# An antibody Fv against a bacterial plasmid stabilization protein

A phenylalanine sat on a helix of our target, a bacterial plasmid stabilization protein, with aliphatic side chains beside it and aspartates farther out. That mix of oily and acidic surface was the site facing our antibody Fv.

The target sequence: MKFIIRSTARQDILNQFIYLIDQGVPNVASRFVDAVDETISRLTKQPNIGMPKKLKNPRLQGIRKWPVKGFEVVWIYYLVTKDALRVIRVLHGKRDINRILDSERD

The starting heavy chain (HC) and light chain (LC): VH: DVQLVESGGGLVQPGGSRKLSCAASGFSFSNYGMHWVRQAPEKGLEWVAYINRKGDKKYYADTVKGRFTISRDNPKNTLFLQMTSLRSEDTAMYYCARLEIDPEVPQLPMDVWGAGTTVTVSS VL: DIQLTQSPASLAVSLGQRVTISCRASESLTGRRSAGLQWYQQKPGQPPKLLIYAASILQSGVPARFSGSGSGTDFSLNIHPVEEDDIAMYFCQQLLYIEATFGGGTKLEIK

This is the structural model for those sequences.
Amino acid sequence: MKFIIRSTARQDILNQFIYLIDQGVPNVASRFVDAVDETISRLTKQPNIGMPKKLKNPRLQGIRKWPVKGFEVVWIYYLVTKDALRVIRVLHGKRDINRILDSERD
Amino acid sequence: DVQLVESGGGLVQPGGSRKLSCAASGFSFSNYGMHWVRQAPEKGLEWVAYINRKGDKKYYADTVKGRFTISRDNPKNTLFLQMTSLRSEDTAMYYCARLEIDPEVPQLPMDVWGAGTTVTVSS
Amino acid sequence: DIQLTQSPASLAVSLGQRVTISCRASESLTGRRSAGLQWYQQKPGQPPKLLIYAASILQSGVPARFSGSGSGTDFSLNIHPVEEDDIAMYFCQQLLYIEATFGGGTKLEIK
């Protein structure tokens, strides 16, 4: 199945990349981006392996989460439509996920 | 005009000390990590040190570890290299260089360089 | 440590000819999106100047007669047509680690 990374999720990935560069570990930053891409590729082949997450936001009903391979404190939050896997956010697990996702627009 | 200007070079005896400065202008200095790179006479380029935007992460080439200290004063738009226990092998032109981040690629080239300042270590 | 080996160490060509400079890395510099290999030009008496980053992306203001290619451990800088202004040293550089490494350089002269 094809995939779509929303602009907010793309920014989440880039913010983590920039953070790692500023910590002086560009090799880790590069591996993080590669790991996100690899994990999304796996999810397009097995979209139902992600854990369902209950939210109050009706726009995100059916959202699933799956950890980034090799960076398991970071999670991909995604929806599965008929024809596409839609990456909604890429968030660190210590953040207030419910508050962030319940306020999500688009 | 984005510009980096090094100063503080000169002649120094072995075992001596010297502090280099790099004055930045034309850009938001505090938003960029910075490098020092040196070039011995008739030789190639050798990376010396890196400091991140905030100044709390510092990295050094093995050839200078324990002898050189990189620092920055963001309010004054100035990068520094404190050199101690200087050896003849430290004789070089010293450049400061700005680390750019292209987030779309993503990659991080050294996109702006100063004109350099020469340190000569001679007895 | 990543080692970068440039070849040739020097060359002289006629104006208008094509020049290819090679850079070989001791380990792969290629990720899924890009390669961490840059090219710099250093004219006599001047500081280095960024030409190409991510192996193949021209820096703003660099003439289109410069190009970069390669992946894995093998990279090339191409100049065509060569002009008088291109007399310089050329260096490849990796920044896969923050501890950057440069190739030994290639001196380009005009016959």

Numbering ran sequentially along each chain, without an antibody numbering scheme. All structures were models, and every binding outcome was predicted from them rather than measured. Each mutant was built on the incumbent, the best design up to that point, and compared with it.

## The light-chain loops

We began with LC L96K, in CDR-L3. The leucine had packed against target N27 and shared a backbone-to-backbone hydrogen bond with it. The replacement was predicted to strengthen binding, and this mutant became the incumbent. Lysine kept the hydrogen bond but lost the packing, so the contacts did not explain the gain; perhaps a polar side chain suited this edge better.

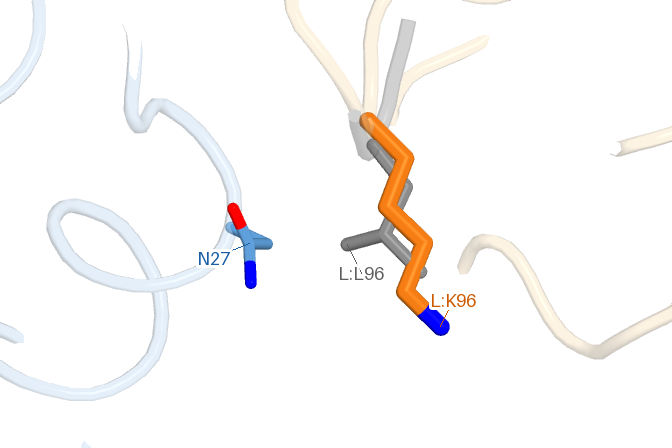
LC L96K beside target N27, with the old side chain in gray, the new one in orange and the target in blue. Each close-up shows one of several predicted models, with close polar atoms joined by dashes; the discussion ignores those that don't recur across predictions.

Next came LC G31F, in CDR-L1, where glycine only grazed target D34. This was computed to be strongly unfavorable. The complex could not be modelled with confidence, leaving it unclear whether the ring was hard to accommodate.

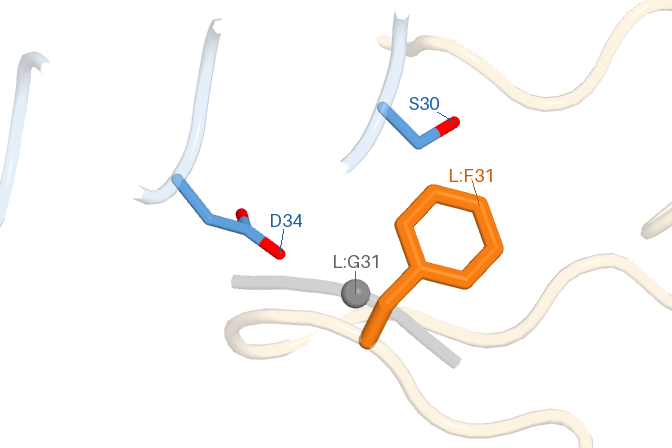
LC G31F with target S30 and D34.

In the same loop, LC R33N replaced an arginine that lay against target V33 and formed a salt bridge with D37. The mutant was a much poorer predicted binder, with no reliable placement. Asparagine, short and neutral, presumably could not stand in for that charge pair.

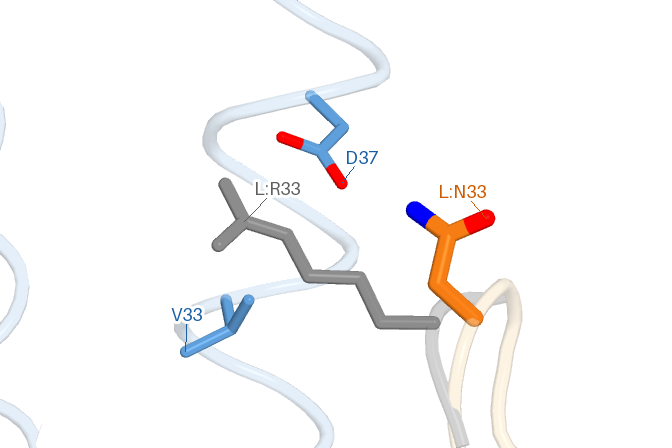
LC R33N laid onto the earlier design's pose, with target V33 and D37.

## Around target D22 and N27

HC N52R altered a CDR-H2 asparagine that nestled against target D22 and hydrogen-bonded to its backbone. It was predicted to be highly deleterious, and the binding geometry became uncertain. A positive charge near an aspartate sounds attractive, but arginine was probably too long to reproduce this close contact.

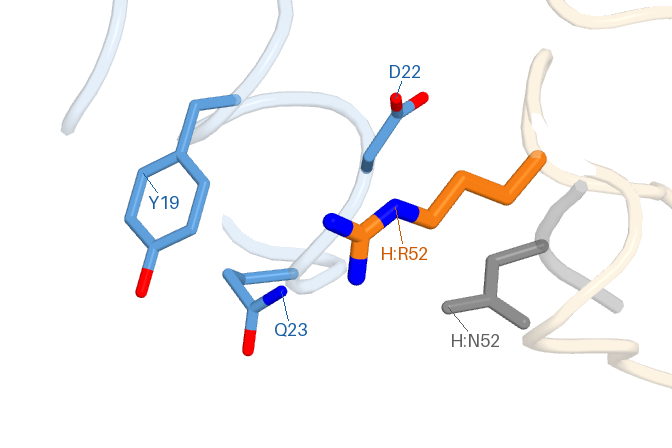
HC N52R with target Y19, D22 and Q23.

LC Y97T exchanged a CDR-L3 tyrosine that rested on target N27. Predicted binding weakened sharply, and no dependable complex emerged. Threonine offered a hydroxyl too, but likely lacked the ring's reach and broad face.

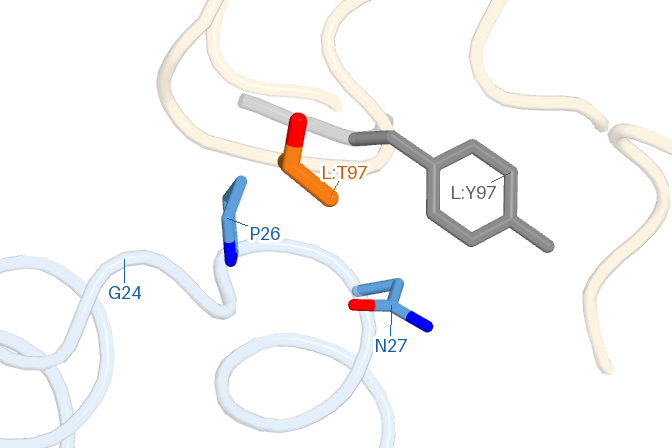
LC Y97T with target G24, P26 and N27.

## The hydrophobic patch and its rim

We then came to CDR-H3 and HC P106L. In the incumbent, the proline touched target F17 and V33. The replacement was computed to be favorable and was carried forward alongside LC K96. Leucine met the same partners, so it may have filled the space between them more fully, or freed a backbone that proline had constrained.

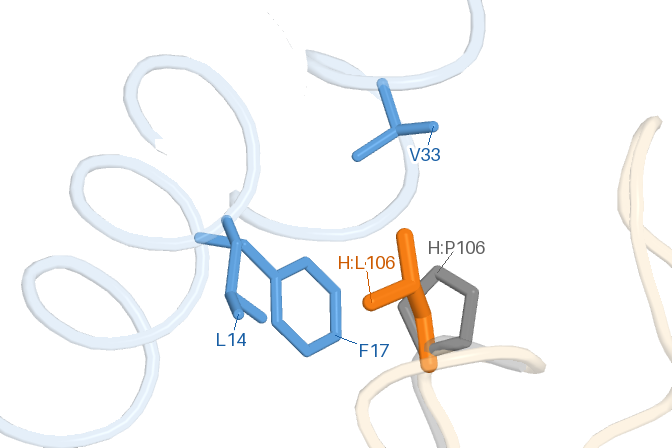
HC P106L with target L14, F17 and V33.

LC K96S shortened the lysine whose backbone bonded to target N27. This mutant was a poorer predicted binder. The hydrogen bond survived, as it had with both leucine and lysine, suggesting that lysine's advantage lay in its charge or length rather than polarity alone.

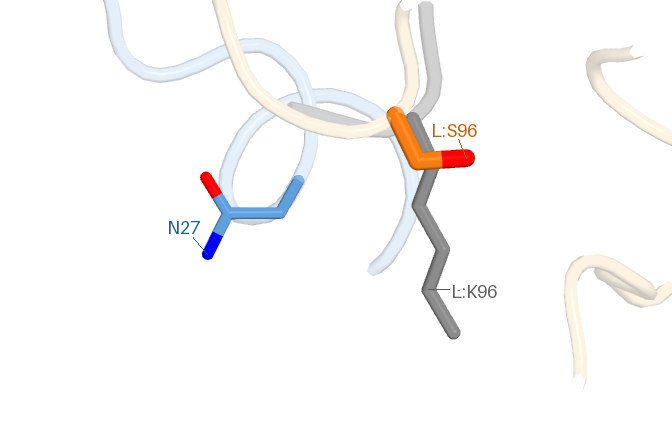
LC K96S beside target N27.

Next door, LC Y97G removed the ring lying on target N27. It was predicted to weaken binding greatly, and the model settled on no trustworthy arrangement. Together with the threonine mutant, this suggested a need for a large side chain here.

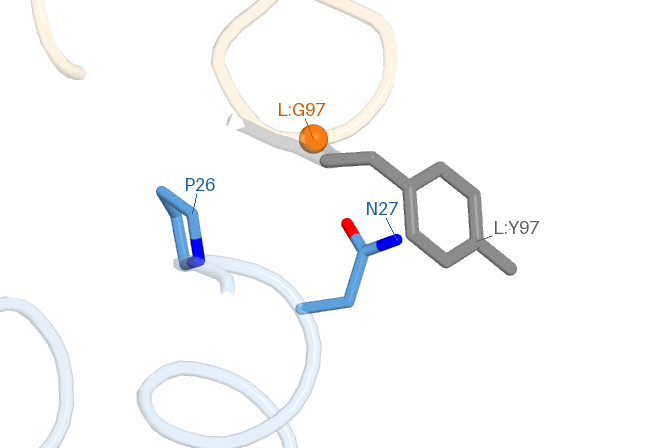
LC Y97G with target P26 and N27.

HC I101F enlarged a CDR-H3 isoleucine that contacted target F17, I18 and I21. The computed effect was strongly unfavorable. Phenylalanine reached target L14 but let go of I21. Although LC R32 gained a salt bridge to target D37, it lost its backbone hydrogen bond to D34; HC N52 also lost its bond to target D22, and HC L108 left target P26. The ring seemed to have nudged the whole interface out of register.

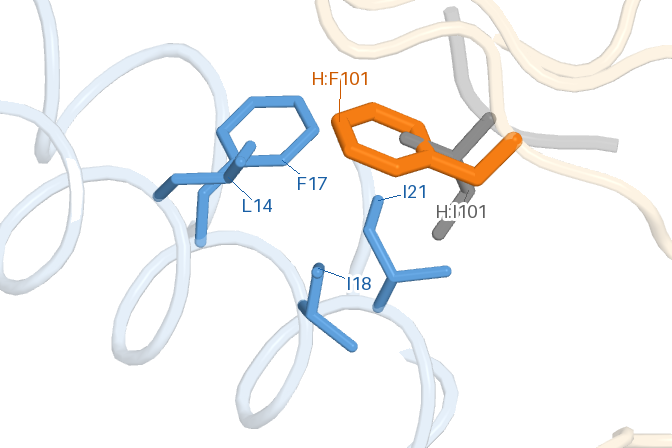
HC I101F among target L14, F17, I18 and I21.

HC L106I swapped the leucine on target F17 and V33 for its isomer. That was predicted to be deleterious. The partners were unchanged and offered no explanation, though isoleucine's branch near the backbone may have fitted less comfortably.

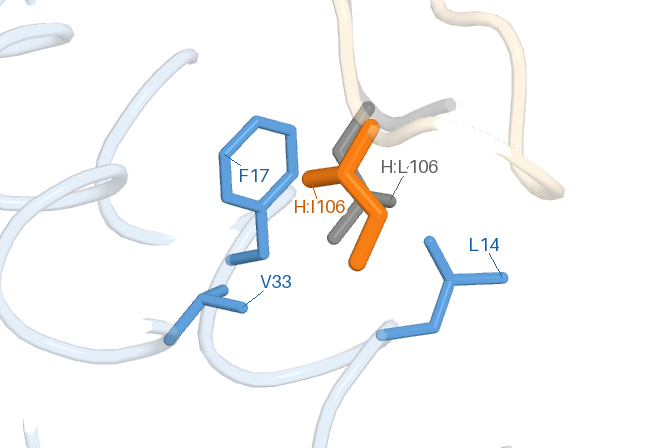
HC L106I with target L14, F17 and V33.

With LC G31Y we returned to the glycine skimming target D34. This replacement was predicted to be neutral and was not kept. Tyrosine packed against target F17, P26 and S30 and hydrogen-bonded to the P26 backbone, while LC R32 lost its backbone bond to target D34. A ring could therefore fit in the model, with gains and costs apparently cancelling.

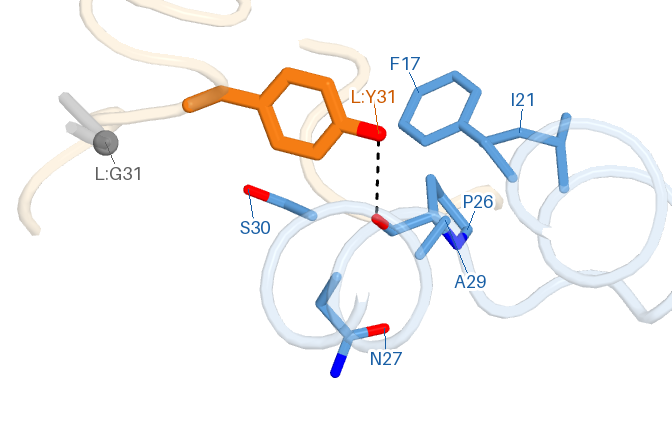
LC G31Y, with the old binder laid onto the new pose, near target F17, I21, P26, N27, A29 and S30.

## CDR-H2 at target D22 and Q23

HC N52K again replaced the asparagine bonded to the backbone of target D22. The result was a far poorer predicted binder whose position could not be pinned down. Like arginine, lysine probably brought too much length for its charge to help.

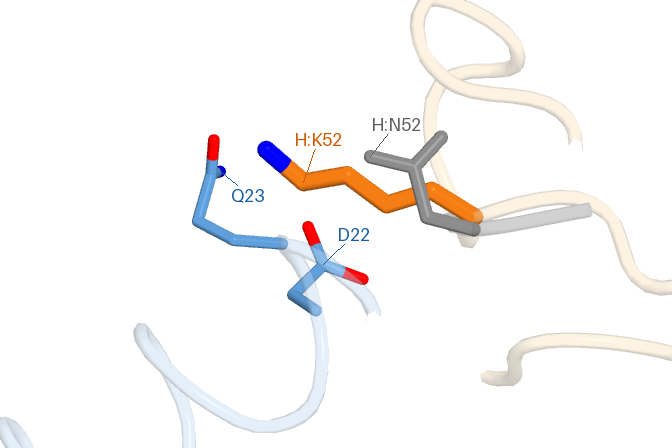
HC N52K laid onto the earlier design's pose, with target D22 and Q23.

HC K57Y changed a lysine that leaned on target Q23. It was computed to be markedly unfavorable. Tyrosine kept that packing and even added a hydrogen bond to Q23, but HC L108 lost contact with target P26. That shift, or the loss of positive charge near target D22, may have outweighed the new bond.

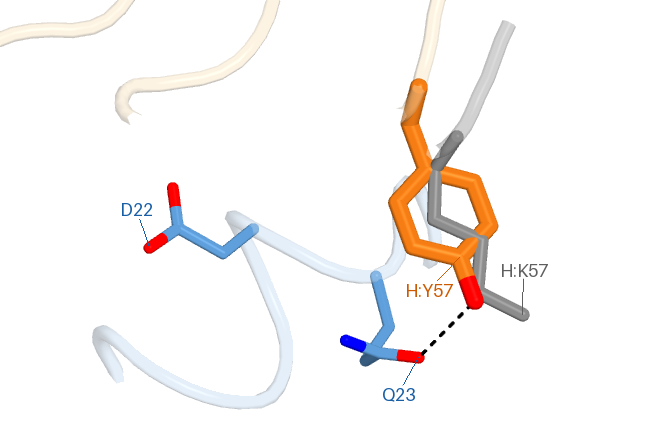
HC K57Y with target D22 and Q23.

HC N52F put a ring in place of the amide that held target D22. This was predicted to weaken binding severely, with no convincing docked structure. Phenylalanine had no side-chain hydrogen-bond donor and, like the other replacements here, was bigger than asparagine, which pointed to a tight polar slot.

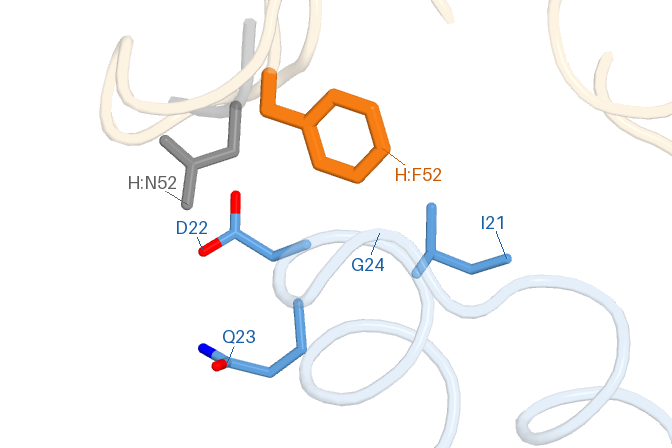
HC N52F with target I21, D22, Q23 and G24.

HC R53N replaced an arginine that engaged target D22 through packing, a backbone hydrogen bond and a salt bridge. The prediction was strongly deleterious, and the modelled complex was unreliable. Asparagine could in principle have kept the backbone bond, so the missing charge and reach were the likelier causes.

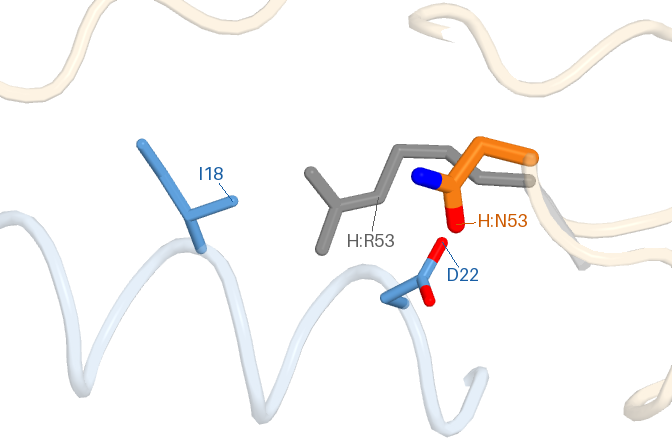
HC R53N laid onto the earlier design's pose, with target I18 and D22.

## The CDR1 loops

LC G31F then came up again, replacing the glycine that brushed target D34, now with HC L106 present. It was predicted to be beneficial, and the mutant became the incumbent. The ring packed on target F17, P26 and S30. LC R32 gave up its packing and backbone bond at target D34, settled against F17 and S30, and made a backbone bond to S30, while LC R33 left target V33.

Only HC P106L separated this mutant from the earlier G31F. Since both positions touched target F17, the leucine may have helped seat the ring, although the uncertain earlier model made that tentative. Tyrosine had reached the same patch without a predicted gain, perhaps because its hydroxyl was costly to bury.

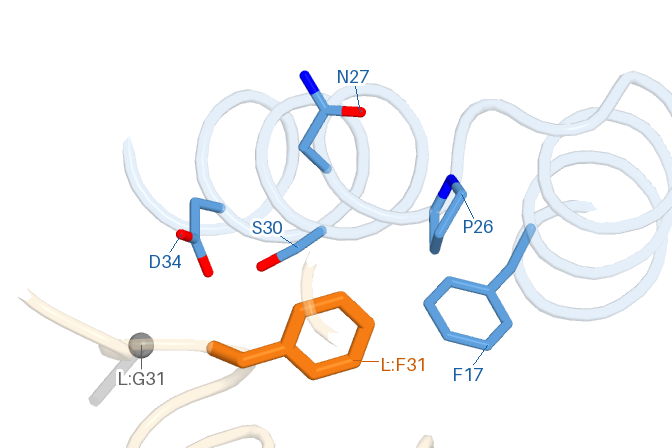
LC G31F with target F17, P26, N27, S30 and D34.

HC S28T altered a CDR-H1 serine that had no persistent contact with the target. The computed effect was neutral, and serine was retained. Threonine made no lasting contact either, so its extra methyl group probably had nothing to act on.

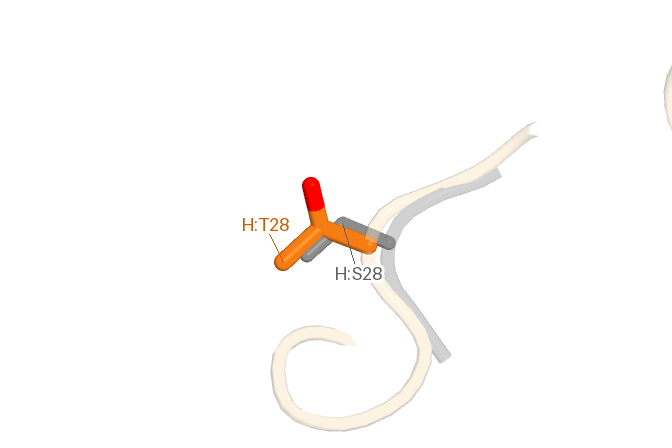
HC S28T, with no target residue close enough to be drawn.

## What the target wanted

The overall best design combined LC L96K, HC P106L and LC G31F. It was a far better predicted binder than the start, with a confidently modelled interface.

Its sequences: VH: DVQLVESGGGLVQPGGSRKLSCAASGFSFSNYGMHWVRQAPEKGLEWVAYINRKGDKKYYADTVKGRFTISRDNPKNTLFLQMTSLRSEDTAMYYCARLEIDPEVLQLPMDVWGAGTTVTVSS VL: DIQLTQSPASLAVSLGQRVTISCRASESLTFRRSAGLQWYQQKPGQPPKLLIYAASILQSGVPARFSGSGSGTDFSLNIHPVEEDDIAMYFCQQLKYIEATFGGGTKLEIK

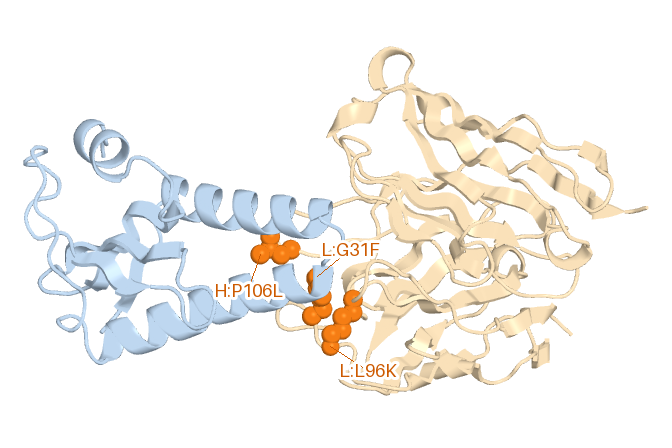
The whole final complex, with the target in pale blue, the binder in pale orange and side chains differing from the start as orange spheres.

The predictions favored well-fitted hydrophobic side chains around target F17: isoleucine at HC 101, leucine at HC 106 and, with that leucine present, phenylalanine at LC 31. HC P103, HC L108 and LC I98 extended this nonpolar cover, though they were never varied.

At the acidic flanks, the predictions favored arginine at HC 53 for target D22 and at LC 33 for target D37, with compact HC N52 bonding to the D22 backbone. The untested LC R32 and HC Y59 added salt bridges to target D34 and D37 and a bond to the target Q23 backbone, respectively. Lysine was preferred at HC 57 and LC 96, and tyrosine at LC 97.

The predictions argued against enlarging HC N52 or I101, shrinking LC Y97, or trading away the salt-bridging arginines. They also warned against trusting a new hydrogen bond that came at the expense of contacts elsewhere.